Substitutions in a nanobody against an ANTAR domain protein

The target is an ANTAR domain-containing protein from Rhodobacterales, possibly just one domain of it. The site is mostly helical, mixes hydrophobic side chains with charged and polar ones, and extends into the loop that ends the chain.

Target sequence: MAKEEELIRLERELVDTRNAAVAMILGMAEGIVSSPAGREELASGFEAAAKDADQVTKRLATLVSLALRNGGRC

Starting binder, a 120-residue nanobody: EVQLVESGGGLVQPGGSLRLSCAASGFSISTYDMAWFRQAPGKEREFVAESIAGGFTNYGASVVGRFTMSRDDSKNTVYLQMNSLRAEDTAVYYCAALSLLSTSGEFDYWGQGTLVTVSS

A model of the two together, with the target as the first chain:
């Protein structure tokens, strides 16, 4: 159905947009820090900044923090 | 009806390997973040690995370097390859799925779990 195809397309655009945002943030982080300790400090900072934020912001912060702890790349 | 069904658990010796599978039905995993969690008796549930839709895979600190998560969107299935198993990896392993549209802060769907026992 055309409506179902549109919903699938929108979900994929959401996936792509979220992933692009995470990748851009990680790219900036790579320019700032290059050590495990620096990555951990940034990861903790993202989690702290998102503590009282909405679920979308918390989810983004979680994804960035996990990637930083996994060596800054996915 | 949405279902996540884990399989592949069992008894294995320390240093051994197991491969877990999680078959999804009732939705497409292609736009879902998929994850593995585990819970040992008397302990809180622990994050193991997450494969974000269309992107990265992240691991918990206790398993990085030993476990590999993968997904096969064409089979609607995710996998967890567990190598160099240790006694502390003994737990029930759960597959979970999260929609990008979710507003609850919790994963939307969970499997029933598959038991992994690492013992000599």
């Amino acid at each position: 159905m055309a409506k179902e195809e549109e919903l699938i397309r929108l979900e994929r655009e959401l996936v792509d947009t979220r992933n692009a945002a995470v990748a851009m943030i990680l790219g900036m982080a790579e320019g700032i820090v290059s050590s495990p300790a620096g990555r951990e400090e940034l990861a903790s900072g993202f989690e702290a900044a998102a503590k009282d934020a909405d679920q979308v912001t918390k989810r983004l912060a979680t994804l960035v923090s996990l990637a930083l702890r996994n060596g800054g790349r996915c | 009806e949405v279902q996540l069904v884990e399989s592949g658990g069992g008894l294995v010796q320390p240093g051994g390997s197991l491969r877990l599978s999680c078959a999804a039905s009732g939705f497409s995993i292609s736009t879902y973040d998929m994850a593995w969690f585990r819970q040992a008796p008397g302990k809180e549930r622990e994050f193991v690995a997450e494969s974000i839709a269309g992107g990265f895979t992240n691991y918990g600190a206790s398993v990085v370097g030993r476990f590999t998560m993968s997904r096969d969107d064409s089979k609607n299935t995710v996998y967890l390859q567990m190598n160099s198993l240790r006694a502390e990896d003994t737990a029930v392993y759960y597959c979970a799925a999260l929609s990008l549209l979710s507003t609850s802060g919790e994963f939307d769907y969970w499997g029933q779990g598959t038991l992994v026992t690492v013992s000599s």

Numbering is sequential along each chain, with no antibody scheme. Every structure and effect here is computed by comparing predicted interfaces, and none is measured. Each mutant alters the binder and is compared with the working design, the best so far.

Mutant 1. In CDR1, Asp33 forms salt bridges with target Arg18 and Arg59; in CDR2, the Tyr59 backbone hydrogen-bonds to target Asn70. How would you characterise the effect of p.Asp33Ser with p.Tyr59Gly? Result: Unfavourable; predicted binding suffers, and both are dropped. No reliable pose emerges. Lost charge pairing is a plausible cause, but so is glycine's flexibility.

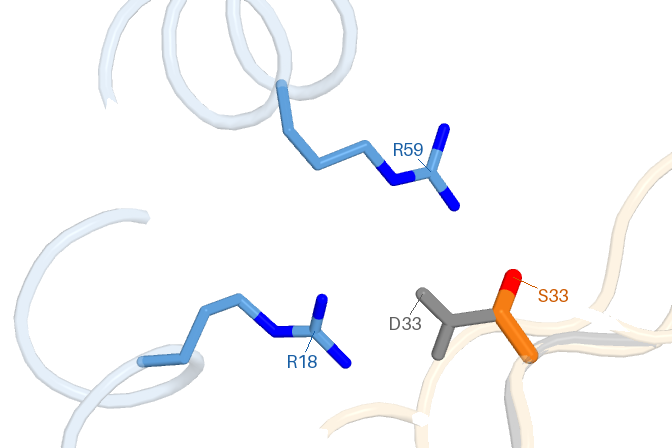
p.Asp33Ser, laid onto the earlier pose, near target Arg18 and Arg59 (old side chain gray, new orange, target residues blue). Throughout, dashed lines are the polar contacts of just the one model drawn; a bond that most other predictions lack is treated as absent in the text.

Mutant 2. Phe56 in CDR2 rests against target Val22 and Cys74. Tighter or looser binding after p.Phe56Tyr? Result: Neither, really, by prediction, so Phe56 stays. Tyrosine keeps only Cys74, while binder Asn58 gains contact with target Asn70. The added hydroxyl seems to offer nothing.

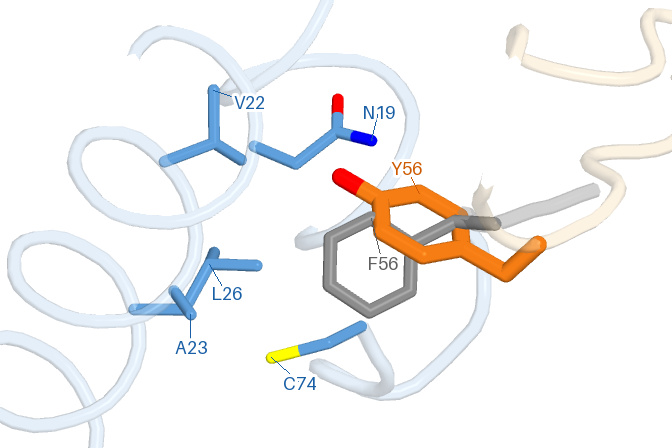
p.Phe56Tyr with target Asn19, Val22, Ala23, Leu26 and Cys74.

Mutant 3. Ala53 in CDR2 touches target Val15, and its backbone hydrogen-bonds to target Asn19. Would p.Ala53Val be a step backward? Result: Yes, predicted binding worsens, and Ala53 stays. The mutant cannot be placed with confidence. A larger side chain may not fit so close to the helix.

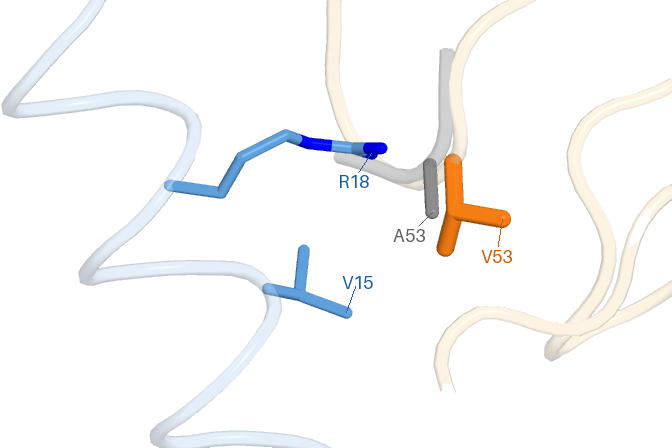
p.Ala53Val with target Val15 and Arg18.

Mutant 4. Asp33 pairs with target Arg18 and Arg59, and Leu98 in CDR3 lies against that same Arg59. Could p.Asp33Pro with p.Leu98Gln weaken the interaction? Result: Yes, it is predicted to weaken greatly, and neither is kept. The pose is uncertain. Lost charge, a constrained backbone and lost hydrophobic contact could each contribute.

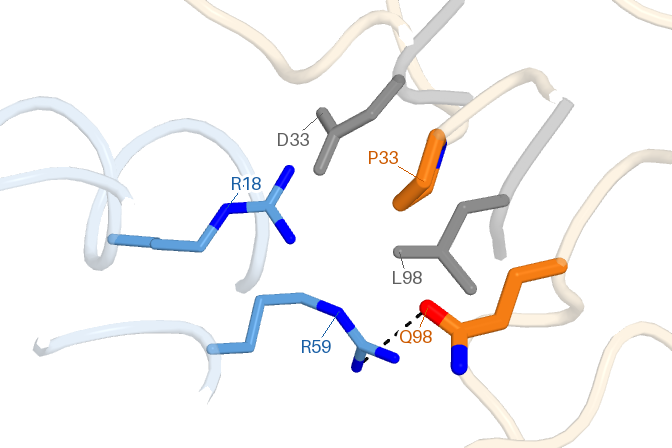
p.Asp33Pro and p.Leu98Gln with target Arg18 and Arg59.

Mutant 5. Phe56 still touches target Val22 and Cys74. Briefly: p.Phe56Asp and binding? Result: Essentially no predicted effect; the working design stands. Aspartate finds no lasting partner, and binder Asn58 again reaches target Asn70. The ring appears dispensable in this background.

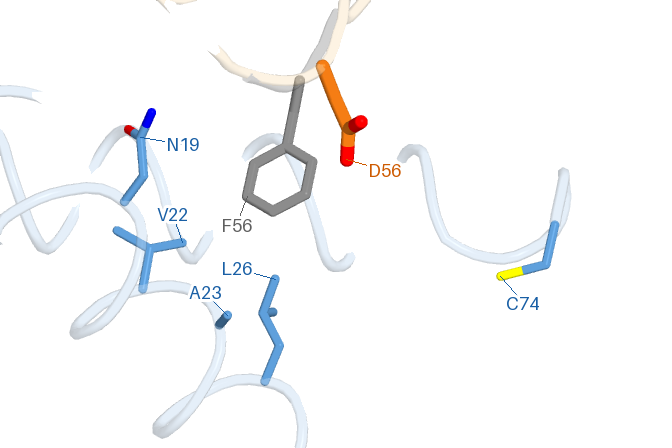
p.Phe56Asp with target Asn19, Val22, Ala23, Leu26 and Cys74.

Mutant 6. Asn58 in CDR2 contacts only target Leu66. How would you characterise p.Asn58Tyr? Result: Favourable; predicted binding improves greatly, and this becomes the working design. Tyrosine covers target Leu66, Ala67 and Asn70 and hydrogen-bonds to the backbone of target Arg73, a residue binder Phe56 now also touches. A broad ring with a polar tip likely suits this hydrophobic patch and its polar rim.

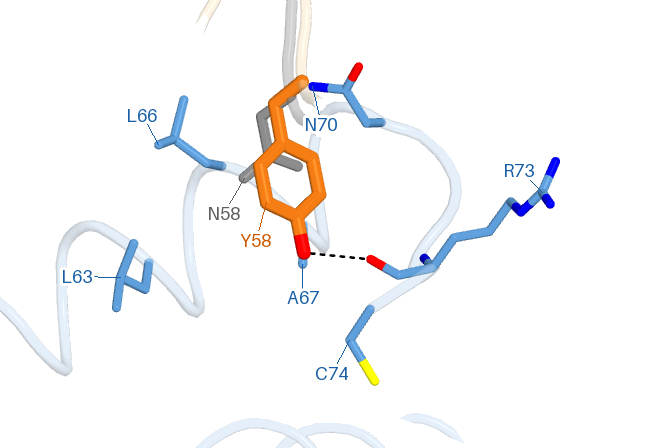
p.Asn58Tyr with target Leu63, Leu66, Ala67, Asn70, Arg73 and Cys74.

Mutant 7. Leu100 in CDR3 sits against target Leu14 and Val15. Tighter or looser after p.Leu100Val? Result: Tighter, by prediction, and Val100 is carried forward. Valine keeps both contacts and adds target Glu11, which binder Leu101 now meets too. A shorter hydrophobic side chain may let the loop settle closer.

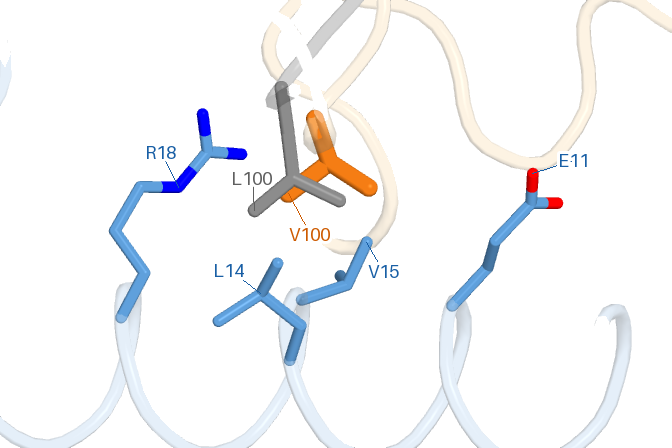
p.Leu100Val with target Glu11, Leu14, Val15 and Arg18.

Mutant 8. Tyr58 spans target Leu66, Ala67 and Asn70 and bonds to the target's Arg73 backbone. Would p.Tyr58Asn be a step backward? Result: Yes, predicted binding worsens sharply, so Tyr58 stays. Asparagine retains only Leu66. Binder Phe56 picks up target Val22 and Ala67, apparently too little to replace tyrosine's coverage and hydrogen bond.

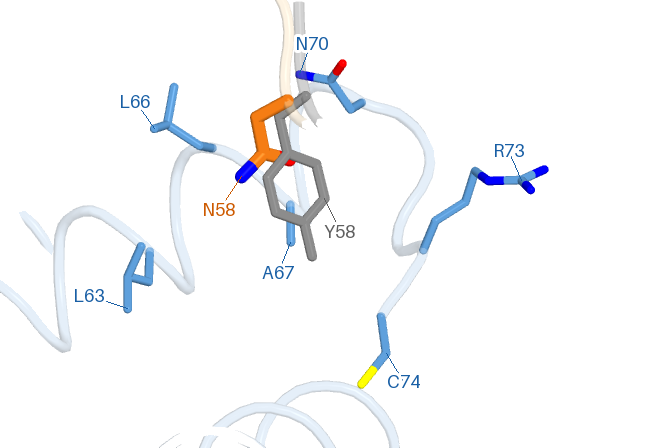
p.Tyr58Asn with target Leu63, Leu66, Ala67, Asn70, Arg73 and Cys74.

Mutant 9. Phe56 contacts target Arg73 and Cys74, while its CDR2 neighbour Thr57 grazes target Asn70. Could p.Phe56Val with p.Thr57Ser weaken the interaction? Result: Unlikely; it is predicted to strengthen it, and both join the working design. Val56 keeps Cys74, and Ser57 brushes Arg73. Binder Thr31 gains target Val15, while binder Gly54 loses its backbone hydrogen bond to target Asn19. These contacts do not clearly explain the gain, and neither substitution can take sole credit.

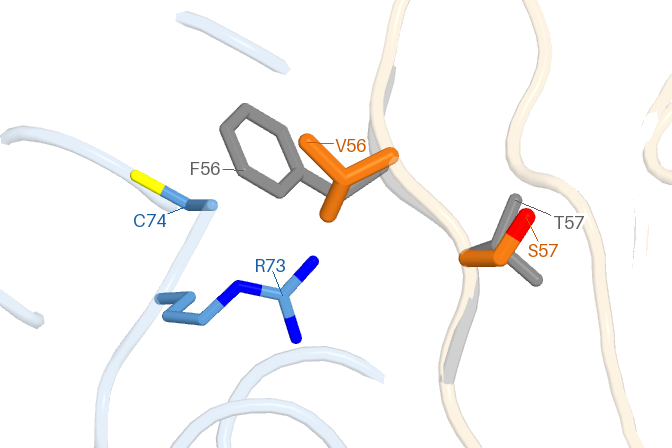
p.Phe56Val and p.Thr57Ser with target Arg73 and Cys74.

Mutant 10. Gly55 in CDR2 only skims target Asn19. Briefly: p.Gly55Asp and binding? Result: Impairs it, by prediction; Gly55 stays. Aspartate makes no stable contact, and binder Ile52 loses its hold on target Leu63. The loop may need glycine's backbone freedom.

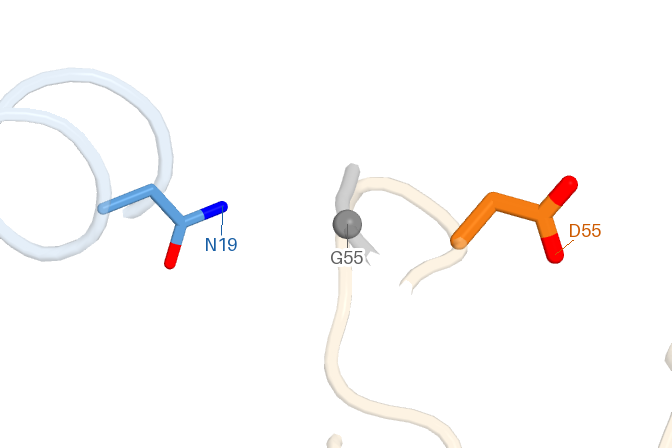
p.Gly55Asp with target Asn19.

Mutant 11. Ile52 in CDR2 leans on target Leu63. How would you characterise p.Ile52Val? Result: Neutral; predicted binding is about the same, and Ile52 is retained. Valine makes only light contact with target Arg18, Asn19 and Leu63. A slightly smaller hydrophobic group seems sufficient.

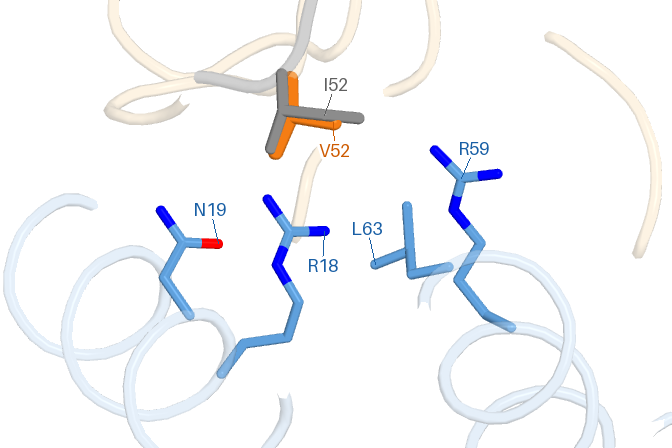
p.Ile52Val with target Arg18, Asn19, Arg59 and Leu63.

Mutant 12. Take the same Ile52, beside target Leu63. Tighter or looser after p.Ile52Ser? Result: Much looser, by prediction, so it is discarded. Serine grazes target Arg18 and Leu63, and binder Gly54 regains its bond to target Asn19. Valine's contacts were also light, so the likely difference is hydrophobic bulk, perhaps supporting the loop itself.

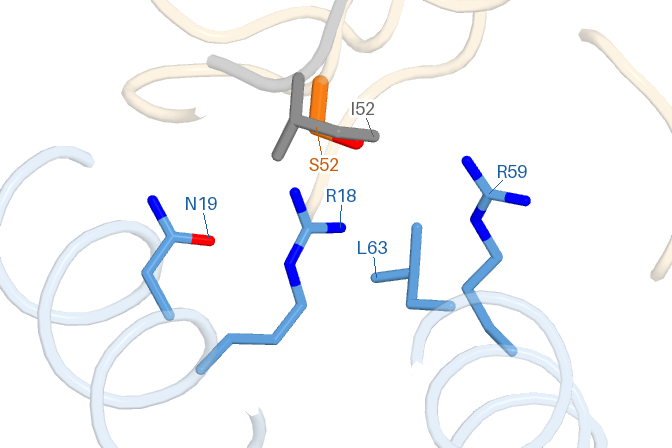
p.Ile52Ser with target Arg18, Asn19, Arg59 and Leu63.

Mutant 13. Leu98 lies against target Arg59. Would p.Leu98Pro be a step backward? Result: Yes, predicted binding worsens greatly; Leu98 stays. Proline has no persistent contact, binder Val100 loses target Glu11 and Leu14, and binder Thr31 loses target Val15. Such widespread losses suggest that proline distorts CDR3.

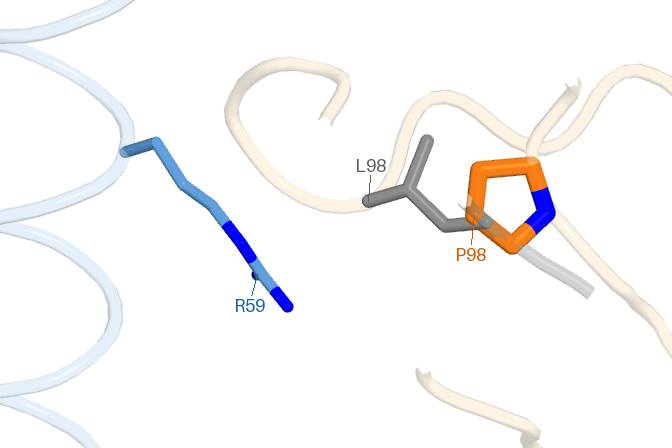
p.Leu98Pro with target Arg59.

Mutant 14. Tyr58 covers target Leu66, Ala67 and Asn70 and bonds to the target's Arg73 backbone. Could p.Tyr58Arg weaken the interaction? Result: Yes, a large loss is predicted, and Tyr58 stays. No dependable pose is found. Arginine lacks the aromatic ring, and its charge may be unwelcome near target Arg73.

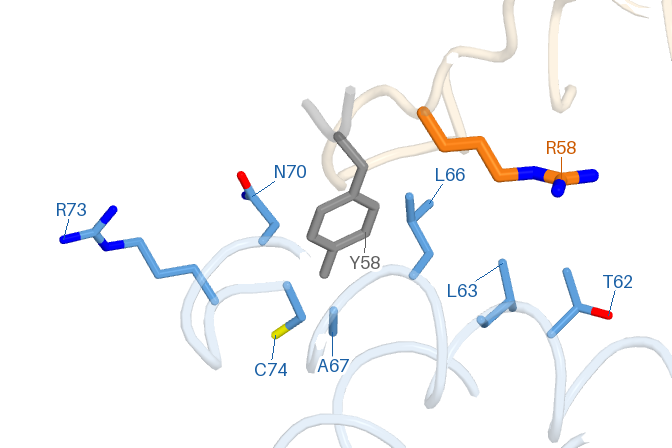
p.Tyr58Arg with target Thr62, Leu63, Leu66, Ala67, Asn70, Arg73 and Cys74.

Mutant 15. Val56 touches target Cys74. Briefly: p.Val56Asn and binding? Result: Impairs it, by prediction, so Val56 remains. Asparagine keeps that contact and hydrogen-bonds to the Cys74 backbone, and binder Gly54 again bonds to target Asn19. The added bonds leave the decline unexplained.

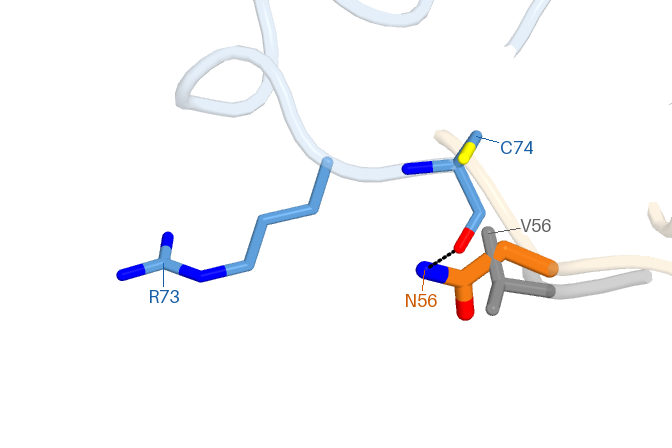
p.Val56Asn with target Arg73 and Cys74.

Mutant 16. Ala53 meets target Val15 and bonds through its backbone to target Asn19. How would you characterise p.Ala53Met? Result: Unfavourable; predicted binding suffers, and Ala53 stays. Methionine keeps both interactions, and backbone bonds form from it to target Arg18 and from binder Gly54 to target Asn19. However, binder Thr31 loses its hydrogen bond to target Glu11 and its contacts with target Glu11 and Arg12. The extra bulk probably displaces CDR1.

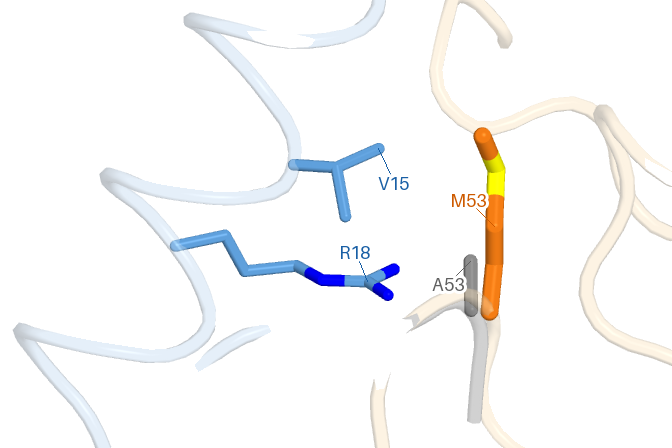
p.Ala53Met with target Val15 and Arg18.

Mutant 17. Val100 nestles against target Glu11, Leu14 and Val15. Tighter or looser after p.Val100Ser? Result: Looser, by prediction; Val100 is kept. Serine only brushes target Val15 and Arg18, although binder Leu101 gains target Leu14. Serine is probably too small and polar for this patch.

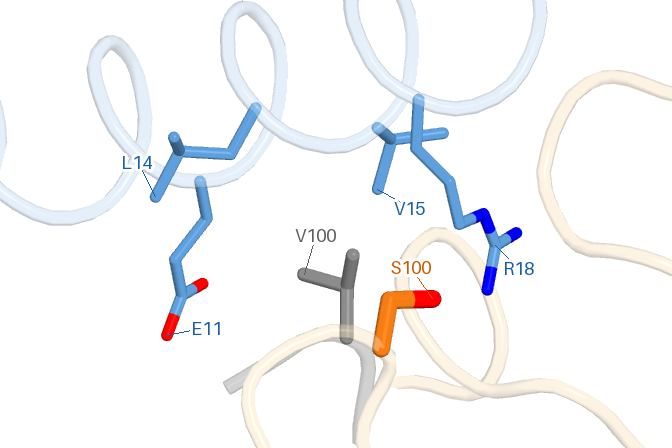
p.Val100Ser with target Glu11, Leu14, Val15 and Arg18.

Mutant 18. Val56 touches target Cys74, and Val100 touches target Glu11, Leu14 and Val15. Would p.Val56Phe with p.Val100Leu be a step backward? Result: Yes, predicted binding worsens, and both valines stay. Phe56 adds target Arg73, while Leu100 trades Glu11 for target Arg18. This fits the earlier preference for Val100, but the two effects cannot be separated.

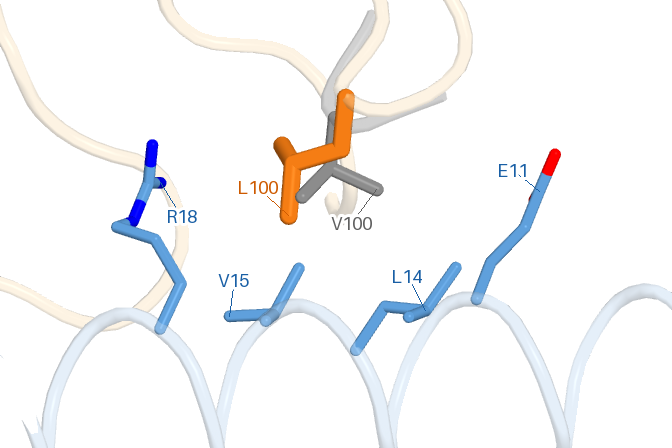
p.Val100Leu with target Glu11, Leu14, Val15 and Arg18.

Mutant 19. Leu98 rests on target Arg59. Could p.Leu98Tyr weaken the interaction? Result: Unlikely; predicted binding stays similar, and the working design stands. Tyrosine keeps the Arg59 contact, though binder Ile52 loses target Leu63. Either side chain can apparently lie along the arginine.

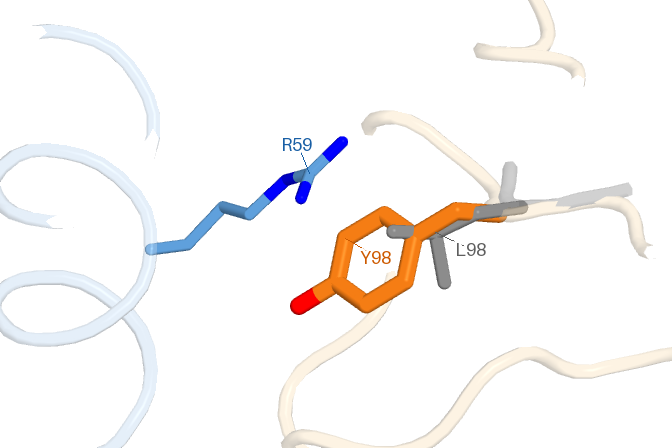
p.Leu98Tyr with target Arg59.

The best design overall is mutant 9, carrying p.Phe56Val, p.Thr57Ser, p.Asn58Tyr and p.Leu100Val. It is predicted to bind far better than the start, with a confidently modelled interface.

Final sequence: EVQLVESGGGLVQPGGSLRLSCAASGFSISTYDMAWFRQAPGKEREFVAESIAGGVSYYGASVVGRFTMSRDDSKNTVYLQMNSLRAEDTAVYYCAALSVLSTSGEFDYWGQGTLVTVSS

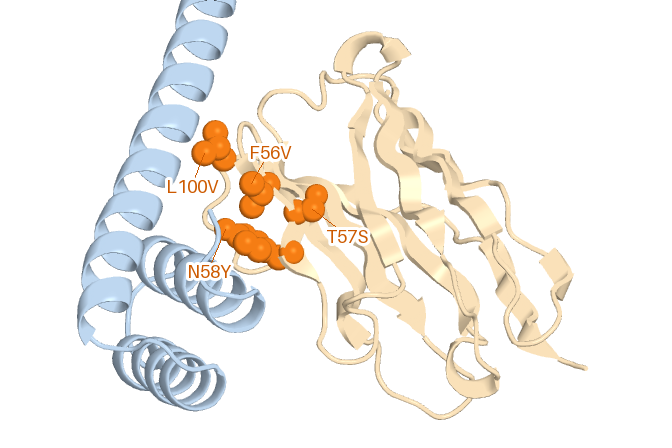
The final complex, target pale blue and binder pale orange, with side chains that differ from the start as orange spheres.

What, then, does this target want from a binder? Above all, the predictions favor tyrosine at binder position 58, covering target Leu66, Ala67 and Asn70 and bonding to the target's Arg73 backbone. At 100 they favor compact, hydrophobic valine against target Glu11, Leu14 and Val15. Position 52 suits isoleucine or valine, 98 suits leucine or tyrosine, and 53 and 55 do best as the small alanine and glycine. Val56 and Ser57 are favored as a pair.

The modelled interface also keeps binder Asp33 paired with target Arg18 and Arg59, and binder Glu50 with target Arg59. Binder Thr31 bonds to target Glu11, the binder's Tyr59 backbone bonds to target Asn70, and framework Phe47 touches target Leu66. None of these is tested alone, though both mutants lacking Asp33 fare worse.

The predictions argue against bulk at 53, serine at 52 or 100, aspartate at 55, asparagine at 56, asparagine or arginine at 58, and proline at 98. They favor well-fitted side chains over extra hydrogen bonds for their own sake.